Minibinder variants against an Apea-like HEPN domain-containing protein

Target, an Apea-like HEPN domain-containing protein from Paracoccaceae (possibly a single domain of it): MQDDTAINPVTFVEMKASVGSILFLWSSIEREITKRVEELDDGTSRNGAHTLAQKIARWESLQASICAERAEHQDLVKEVRTRLMMALELRNRISHGLIGITADPFGNRGDAHLETELNGEKRKHTHSDLEHVMRILSHMVWAIGSLSDAARQKDPRKAENAYVGIRLNHLP

Starting minibinder, 81 residues: DLFEIFETFVDLMMTFAVKKKDRELYESLQEAMNYIFIKYFELEDLDEDDEEYEEMKKEMEEMMIRVMKKAIKIYKKEKLN

Structure prediction before any mutation:
């Protein structure tokens, strides 16, 4: 077994836990997005936003409509959407295209990964890639909620303070 | 639930394999878990009324039992060392 302080073992249980955490975080994000869209659509569901991608797009559209004049709000919404859409590809690949999980339980190669295949395209996702996505997703419920709250703030100075907080704490 | 028993058993056997430094056993268990885990997701995407559902479930359950039986034999040989 190679003794390298820079390489940590990644067990199969840890890989499974990472997969589960990503899926759980997406469930929480979907719940938050759904809540925030419903608050603004007055409870109507006639717009047909059924997939995660459609719900994200609807949320973004509502933010653009409510806060069209606030450039920083729109910039933050775009940053949230970009992160969500990139992470959504991984979620879809895990849910519909997972073809293998490879652990590194002895810590000797640093090659723990998932393999996915979607639409004929195979990809490897390292454990580091999964950890990165988990960190991003762990902030998204709060980022979406805080932006949605800031959209209702009538005082521009208080809104700007909220945007600084969101950028520093949830979109580093 | 057979899947829960399988998952718990195989997780314990993977821990055992690491302690014994038995890479071959660990990799075999990983392959088995990958197969079962992937089949589990495929079954969750199927309607329980689908013609293939019961056959896929039966095949998955038979594989789980075979894997556990093989692992028990290996465990018995190795625990004495």
């Amino acid at each position: 077994m190679q003794d390298d302080t820079a390489i940590n073992p990644v067990t199969f249980v840890e890989m499974k836990a990472s997969v589960g955490s990503i899926l759980f975080l997406w469930s929480s994000i979907e719940r938050e997005i759904t809540k925030r869209v419903e608050e603004l659509d007055d409870g109507t569901s006639r717009n047909g936003a059924h997939t995660l991608a459609q719900k994200i797009a609807r949320w973004e559209s509502l933010q653009a409509s409510i806060c069209a004049e606030r450039a920083e709000h729109q910039d933050l919404v775009k940053e949230v959407r970009t992160r969500l859409m990139m992470a959504l590809e991984l979620r879809n690949r895990i849910s519909h295209g997972l073809i293998g999980i490879t652990a590194d339980p002895f810590g000797n190669r640093g090659d723990a990964h998932l393999e996915t295949e979607l639409n004929g395209e195979k990809r490897k996702h390292t454990h580091s890639d999964l950890e990165h996505v988990m960190r991003i997703l762990s902030h998204m419920v709060w980022a979406i909620g805080s932006l949605s709250d800031a959209a209702r703030q009538k005082d521009p100075r208080k809104a700007e303070n909220a945007y600084v907080g969101i950028r520093l704490n949830h979109l580093p | 639930d057979l899947f829960e028993i399988f998952e718990t058993f195989v997780d314990l056997m993977m821990t055992f394999a690491v302690k014994k430094k038995d890479r071959e056993l660990y990799e075999s268990l990983q392959e088995a878990m990958n197969y079962i885990f992937i089949k589990y997701f495929e079954l969750e995407d199927l309607d329980e009324d689908d013609e293939e559902y019961e056959e896929m479930k039966k095949e998955m359950e038979e594989m789980m039992i075979r894997v556990m039986k093989k692992a028990i034999k290996i465990y018995k040989k190795e625990k004495l060392n």

The site on the target combined helical residues (Phe12, Val13, Lys16, Val19, Leu23 and Ile94 to His96), a strand from Ile99 to Thr102, and loop residues (Leu98, Ala103 to Phe106, Asn108 and Arg109). All structures and binding outcomes here came from computation, and none from experiment.

1. Glutamate in place of Gln30 and isoleucine in place of Phe41, both in binder helix 2, were expected to enhance affinity greatly over the starting design, which could not be placed reliably on the target. Glu30 lay against target Phe12 and hydrogen-bonded to the backbone of Ala103, while Ile41 grazed a mostly nonpolar target patch of Val19, Leu23, Ile94, Ser95 and Leu98. This variant did not separate the two effects, and both mutations entered the current lead.

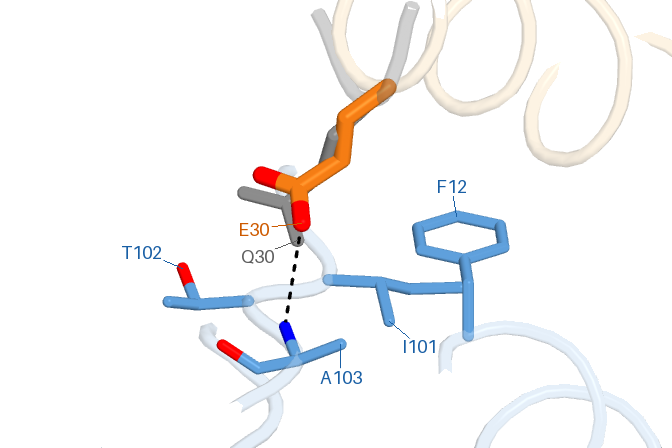
Glutamate in place of Gln30 near target Phe12, Ile101, Thr102 and Ala103, with the old side chain gray, the new one orange and target residues blue. Here and below, any dashes link polar atoms that lie close in one sampled model; the text follows the consensus of the predictions, so the two can differ.

2. Serine in place of Asp22, in a binder loop, was expected to reduce affinity sharply and was dropped. Neither residue kept a consistent contact with the target, so the contacts offered no explanation. Aspartate may have helped to stabilize the turn into helix 2.

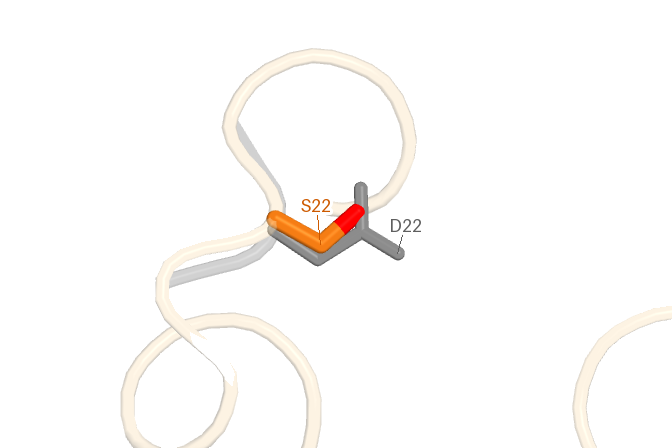
Serine in place of Asp22, with no target residue close enough to draw.

3. With glycine in place of Lys21, in the same loop, affinity was expected to stay about the same. Both residues only brushed target Phe106, suggesting that the lysine side chain added little. The current lead kept Lys21.

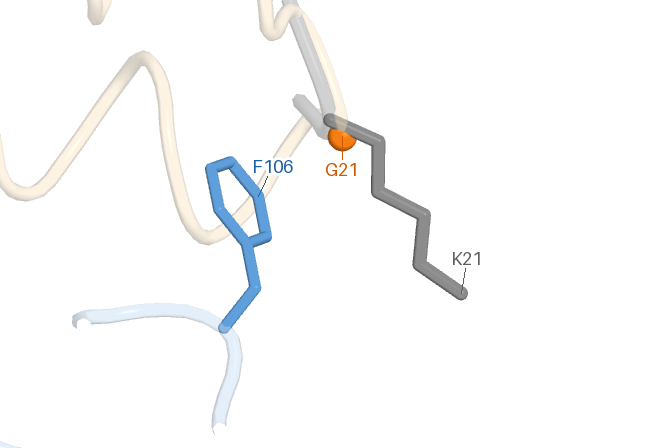
Glycine in place of Lys21 near target Phe106.

4. Alanine in place of Val18, combined with glycine in place of Lys21, was expected to reduce affinity. In helix 1, Val18 had rested against target Pro105 and Phe106, whereas alanine reached only Phe106, and Gly21 made no lasting contact. Since the glycine alone had been neutral, the smaller nonpolar side chain at position 18 was the likelier cause. Neither mutation was kept.

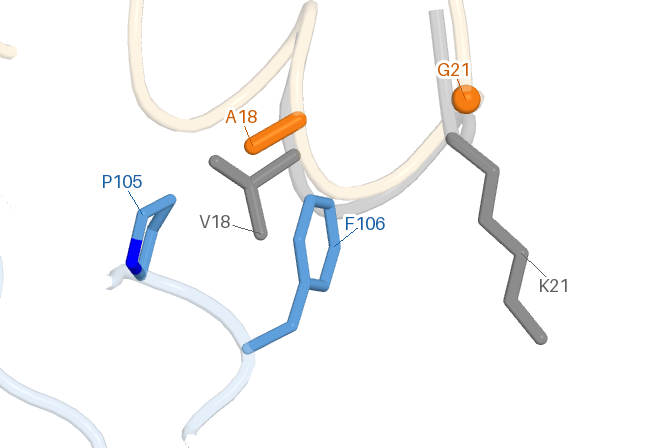
Alanine in place of Val18 and glycine in place of Lys21 near target Pro105 and Phe106.

5. A variant with alanine in place of Val18 and leucine in place of Phe37 was expected to reduce affinity greatly. Ala18 only skimmed target Pro105 and Phe106. In helix 2, Phe37 had covered target Lys16, Val19 and Ile101, while leucine met Phe12 and Lys16; binder Asn34 also gained contact with target Gly100. The loss could not be assigned to either mutation alone, and the current lead stood.

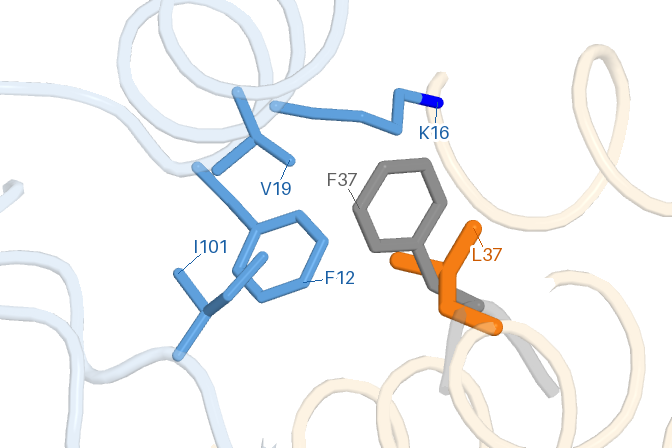
Leucine in place of Phe37 near target Phe12, Lys16, Val19 and Ile101.

6. Glycine in place of Met33, in helix 2, was expected to enhance affinity and joined the current lead. Methionine had pressed against target Phe12 and Lys16, whereas glycine scarcely reached Phe12. Elsewhere, binder Arg23 gained a salt bridge to target Asp104, and binder Glu30 and Asn34 met target Thr102 and Gly100, respectively. Binder Asp11 lost its salt bridge to target Lys16, and Val18 its packing against target Phe106. Removing the side chain may have let helix 2 settle closer to the target strand.

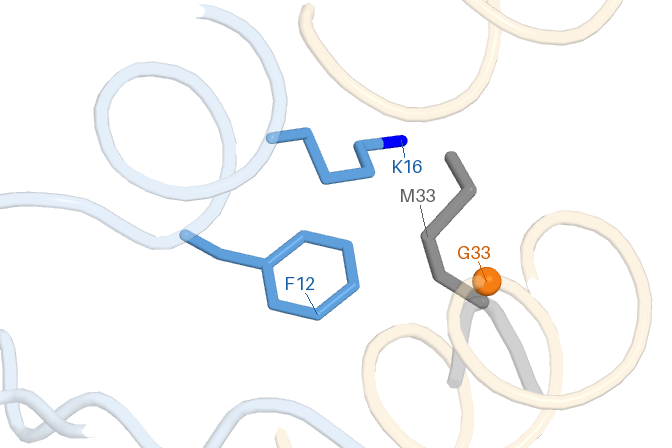
Glycine in place of Met33 near target Phe12 and Lys16.

7. Tyrosine in place of Phe37 and threonine in place of Ile38 left expected affinity essentially unchanged. Tyrosine preserved the ring's contacts with target Lys16, Val19, Leu98 and Ile101, while the smaller threonine kept target Leu98 but lost Ile99. Binder Val18 regained target Phe106, but binder Arg23 and Glu30 lost their contacts with target Asp104 and Thr102. These changes may have offset one another, and neither mutation was carried forward.

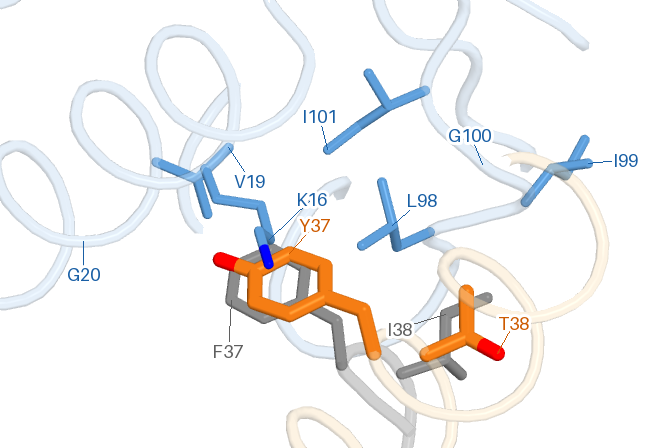
Tyrosine in place of Phe37 and threonine in place of Ile38 near target Lys16, Val19, Leu98, Ile99 and Ile101.

8. Phenylalanine in place of Ile41, restoring the starting residue, was expected to reduce affinity sharply. Isoleucine had sat against target Ser95, while the ring engaged Val19, Leu23, Ile94 and Leu98. The binder's Asp11 salt bridge and Val18 packing lost in variant 6 returned, and the Arg23 and Glu30 contacts gained there disappeared. Despite touching more of the target, the bulky ring probably shifted the binder into a less favorable position. Ile41 stayed.

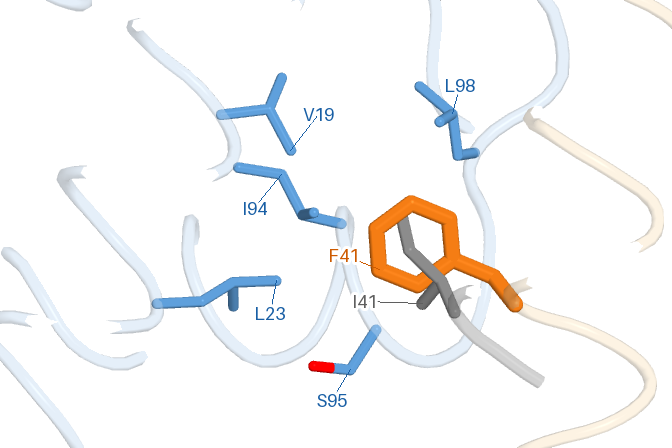
Phenylalanine in place of Ile41 near target Val19, Leu23, Ile94, Ser95 and Leu98.

9. On its own, leucine in place of Phe37 was expected to enhance affinity, and this variant became the current lead. Of the ring's target partners, Lys16, Val19, Leu98 and Ile101, leucine retained only Leu98, and binder Glu30 lost contact with target Thr102. The contacts therefore did not explain the gain. Leucine had accompanied Ala18 and Met33 in variant 5, so the benefit of a smaller side chain may have depended on having Val18, Gly33 or both.

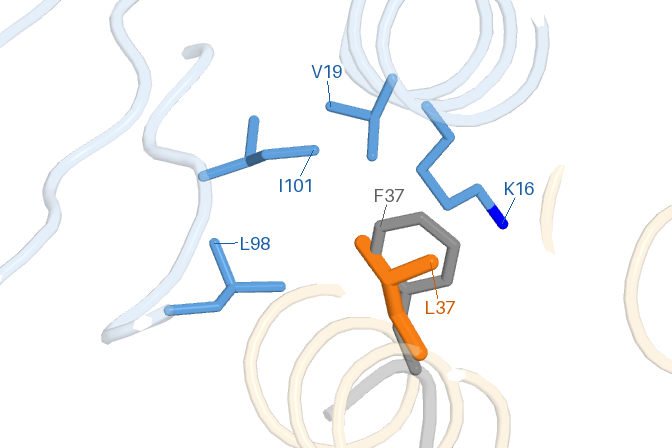
Leucine in place of Phe37 near target Lys16, Val19, Leu98 and Ile101.

10. Proline in place of Ile38 was expected to reduce affinity and was set aside. Both residues leaned on target Leu98, so the cause probably lay within the binder: proline lacks the backbone amide hydrogen used in helical hydrogen bonds and could have distorted helix 2.

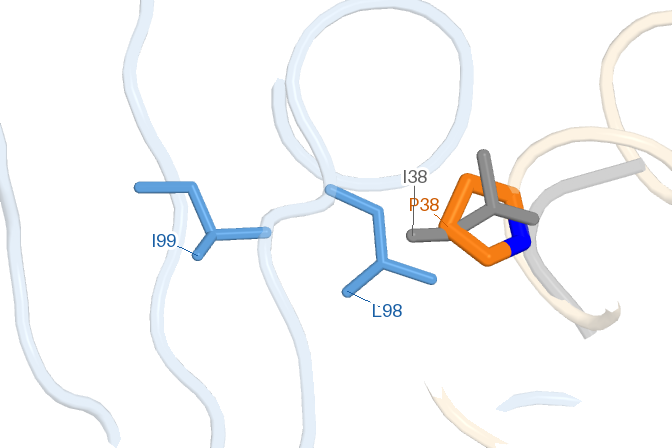
Proline in place of Ile38 near target Leu98 and Ile99.

11. With methionine in place of Asn34, in helix 2, a large reduction in affinity was expected. Asparagine had fitted against target Phe12, Gly100 and Ile101 and hydrogen-bonded to the Ile101 backbone. With methionine, the binder had no dependable placement. A short polar amide appeared to anchor it to the strand through a bond that the longer, nonpolar side chain could not replace. Asn34 was retained.

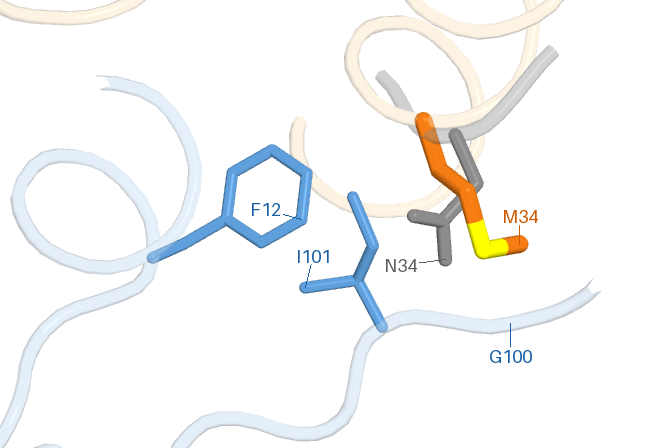
Methionine in place of Asn34 near target Phe12, Gly100 and Ile101.

12. Glutamate in place of Tyr26, early in helix 2, was expected to reduce affinity greatly. Tyrosine had hydrogen-bonded to the backbone of target Ala103 and nestled against Ala103, Pro105 and Phe106. The glutamate variant could not be positioned with confidence, probably because a flexible, charged side chain was a poor substitute for a ring against these nonpolar loop residues. The current lead kept Tyr26.

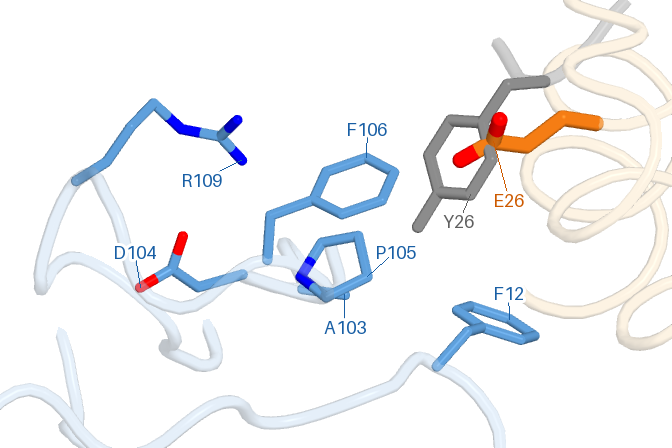
Glutamate in place of Tyr26 near target Phe12, Ala103, Asp104, Pro105, Phe106 and Arg109.

13. Alanine in place of Lys69, in helix 3, was expected to make no appreciable difference to affinity. Neither side chain engaged the target consistently, as suited a position outside the interface. The mutation was not adopted.

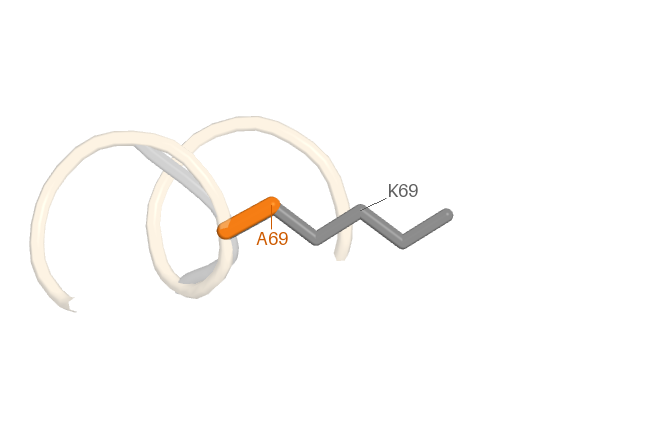
Alanine in place of Lys69, with no target residue near enough to show.

14. Arginine in place of Glu30 was expected to reduce affinity. Both side chains lay against target Phe12, but arginine moved the hydrogen bond from the backbone of target Ala103 to that of Ile101 and gave up a salt bridge with target Arg109. Reversing the charge near Arg109 was a plausible cause, and Glu30 remained.

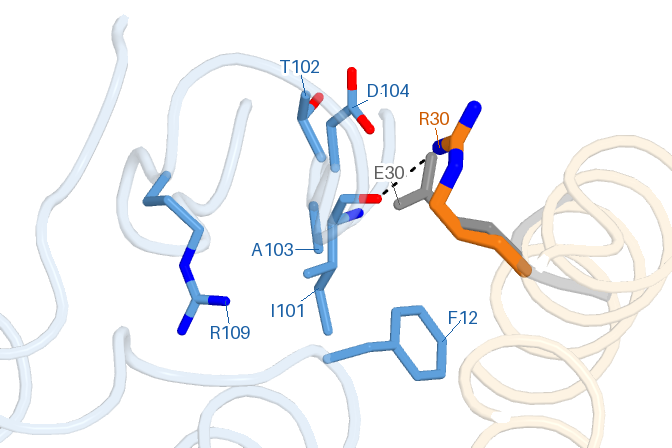
Arginine in place of Glu30 near target Phe12, Ile101, Ala103 and Arg109.

15. Together, leucine in place of Met14 in helix 1 and glutamate in place of Tyr75 in helix 3 were expected to reduce affinity severely. Leucine preserved the contact with target Phe12, and position 75 had no persistent target contact in either form. However, binder Tyr26 lost its hydrogen bond to target Ala103, and Glu30 its salt bridge to target Arg109. Either mutation might have disturbed helix packing and so acted indirectly. Both were discarded.

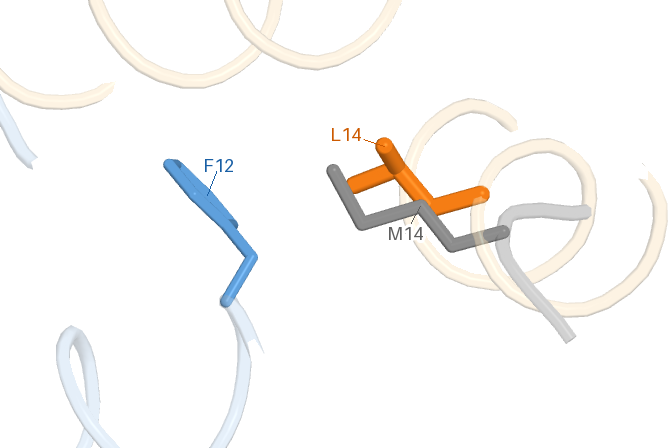
Leucine in place of Met14 near target Phe12.

16. Threonine in place of Ile38, this time alone, was expected to reduce affinity and was not kept. Packing against target Leu98 dwindled to a light touch, and binder Tyr26 lost its hydrogen bond to target Ala103. Threonine had been tolerated beside Tyr37 in variant 7, so the larger, nonpolar isoleucine may have mattered more beside Leu37.

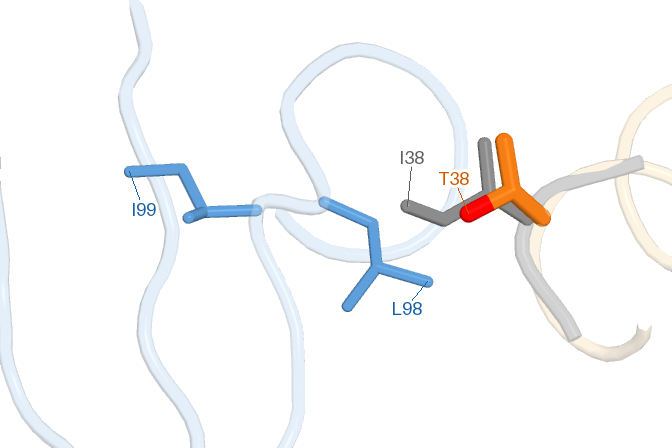
Threonine in place of Ile38 near target Leu98 and Ile99.

The best design overall was variant 9, which carried Glu30, Gly33, Leu37 and Ile41. Together these mutations were expected to enhance affinity greatly over the start, and the interface was predicted with confidence.

Final sequence: DLFEIFETFVDLMMTFAVKKKDRELYESLEEAGNYILIKYIELEDLDEDDEEYEEMKKEMEEMMIRVMKKAIKIYKKEKLN

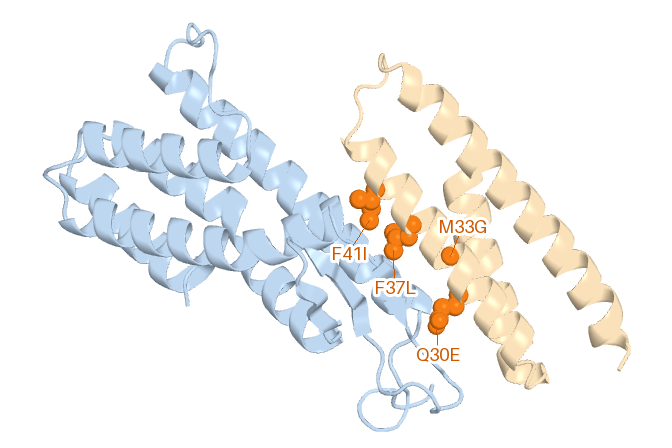
The whole final complex, with the target pale blue, the binder pale orange and the side chains that differ from the start as orange spheres.

The predictions favored an interface carried by binder helix 2: an aromatic hydrogen-bonding Tyr26 against the target's Ala103 to Phe106 loop, an acidic Glu30 near target Arg109, and the short amide of Asn34 on the target's Ile101 backbone. They also favored limited bulk, with glycine at binder position 33, aliphatic Leu37 and Ile38 on target Leu98, and Ile41 on target Leu23 and Ser95.

Binder helix 1 added nonpolar support through Met14 on target Phe12 and Val18 on target Pro105. In the final model, binder Glu7 and Glu27 formed salt bridges with target Lys16 and Arg109, and binder Asp11 and Arg23 touched target Val13 and Phe106, although no variant tested those positions.

Within the binder, the predictions disfavored glutamate at 26, arginine at 30, methionine at 34, phenylalanine at 41, proline at 38, threonine at 38 beside Leu37, and probably alanine at 18. They also favored keeping Asp22 and the combination of Met14 and Tyr75, even though Asp22 and Tyr75 made no lasting contact with the target.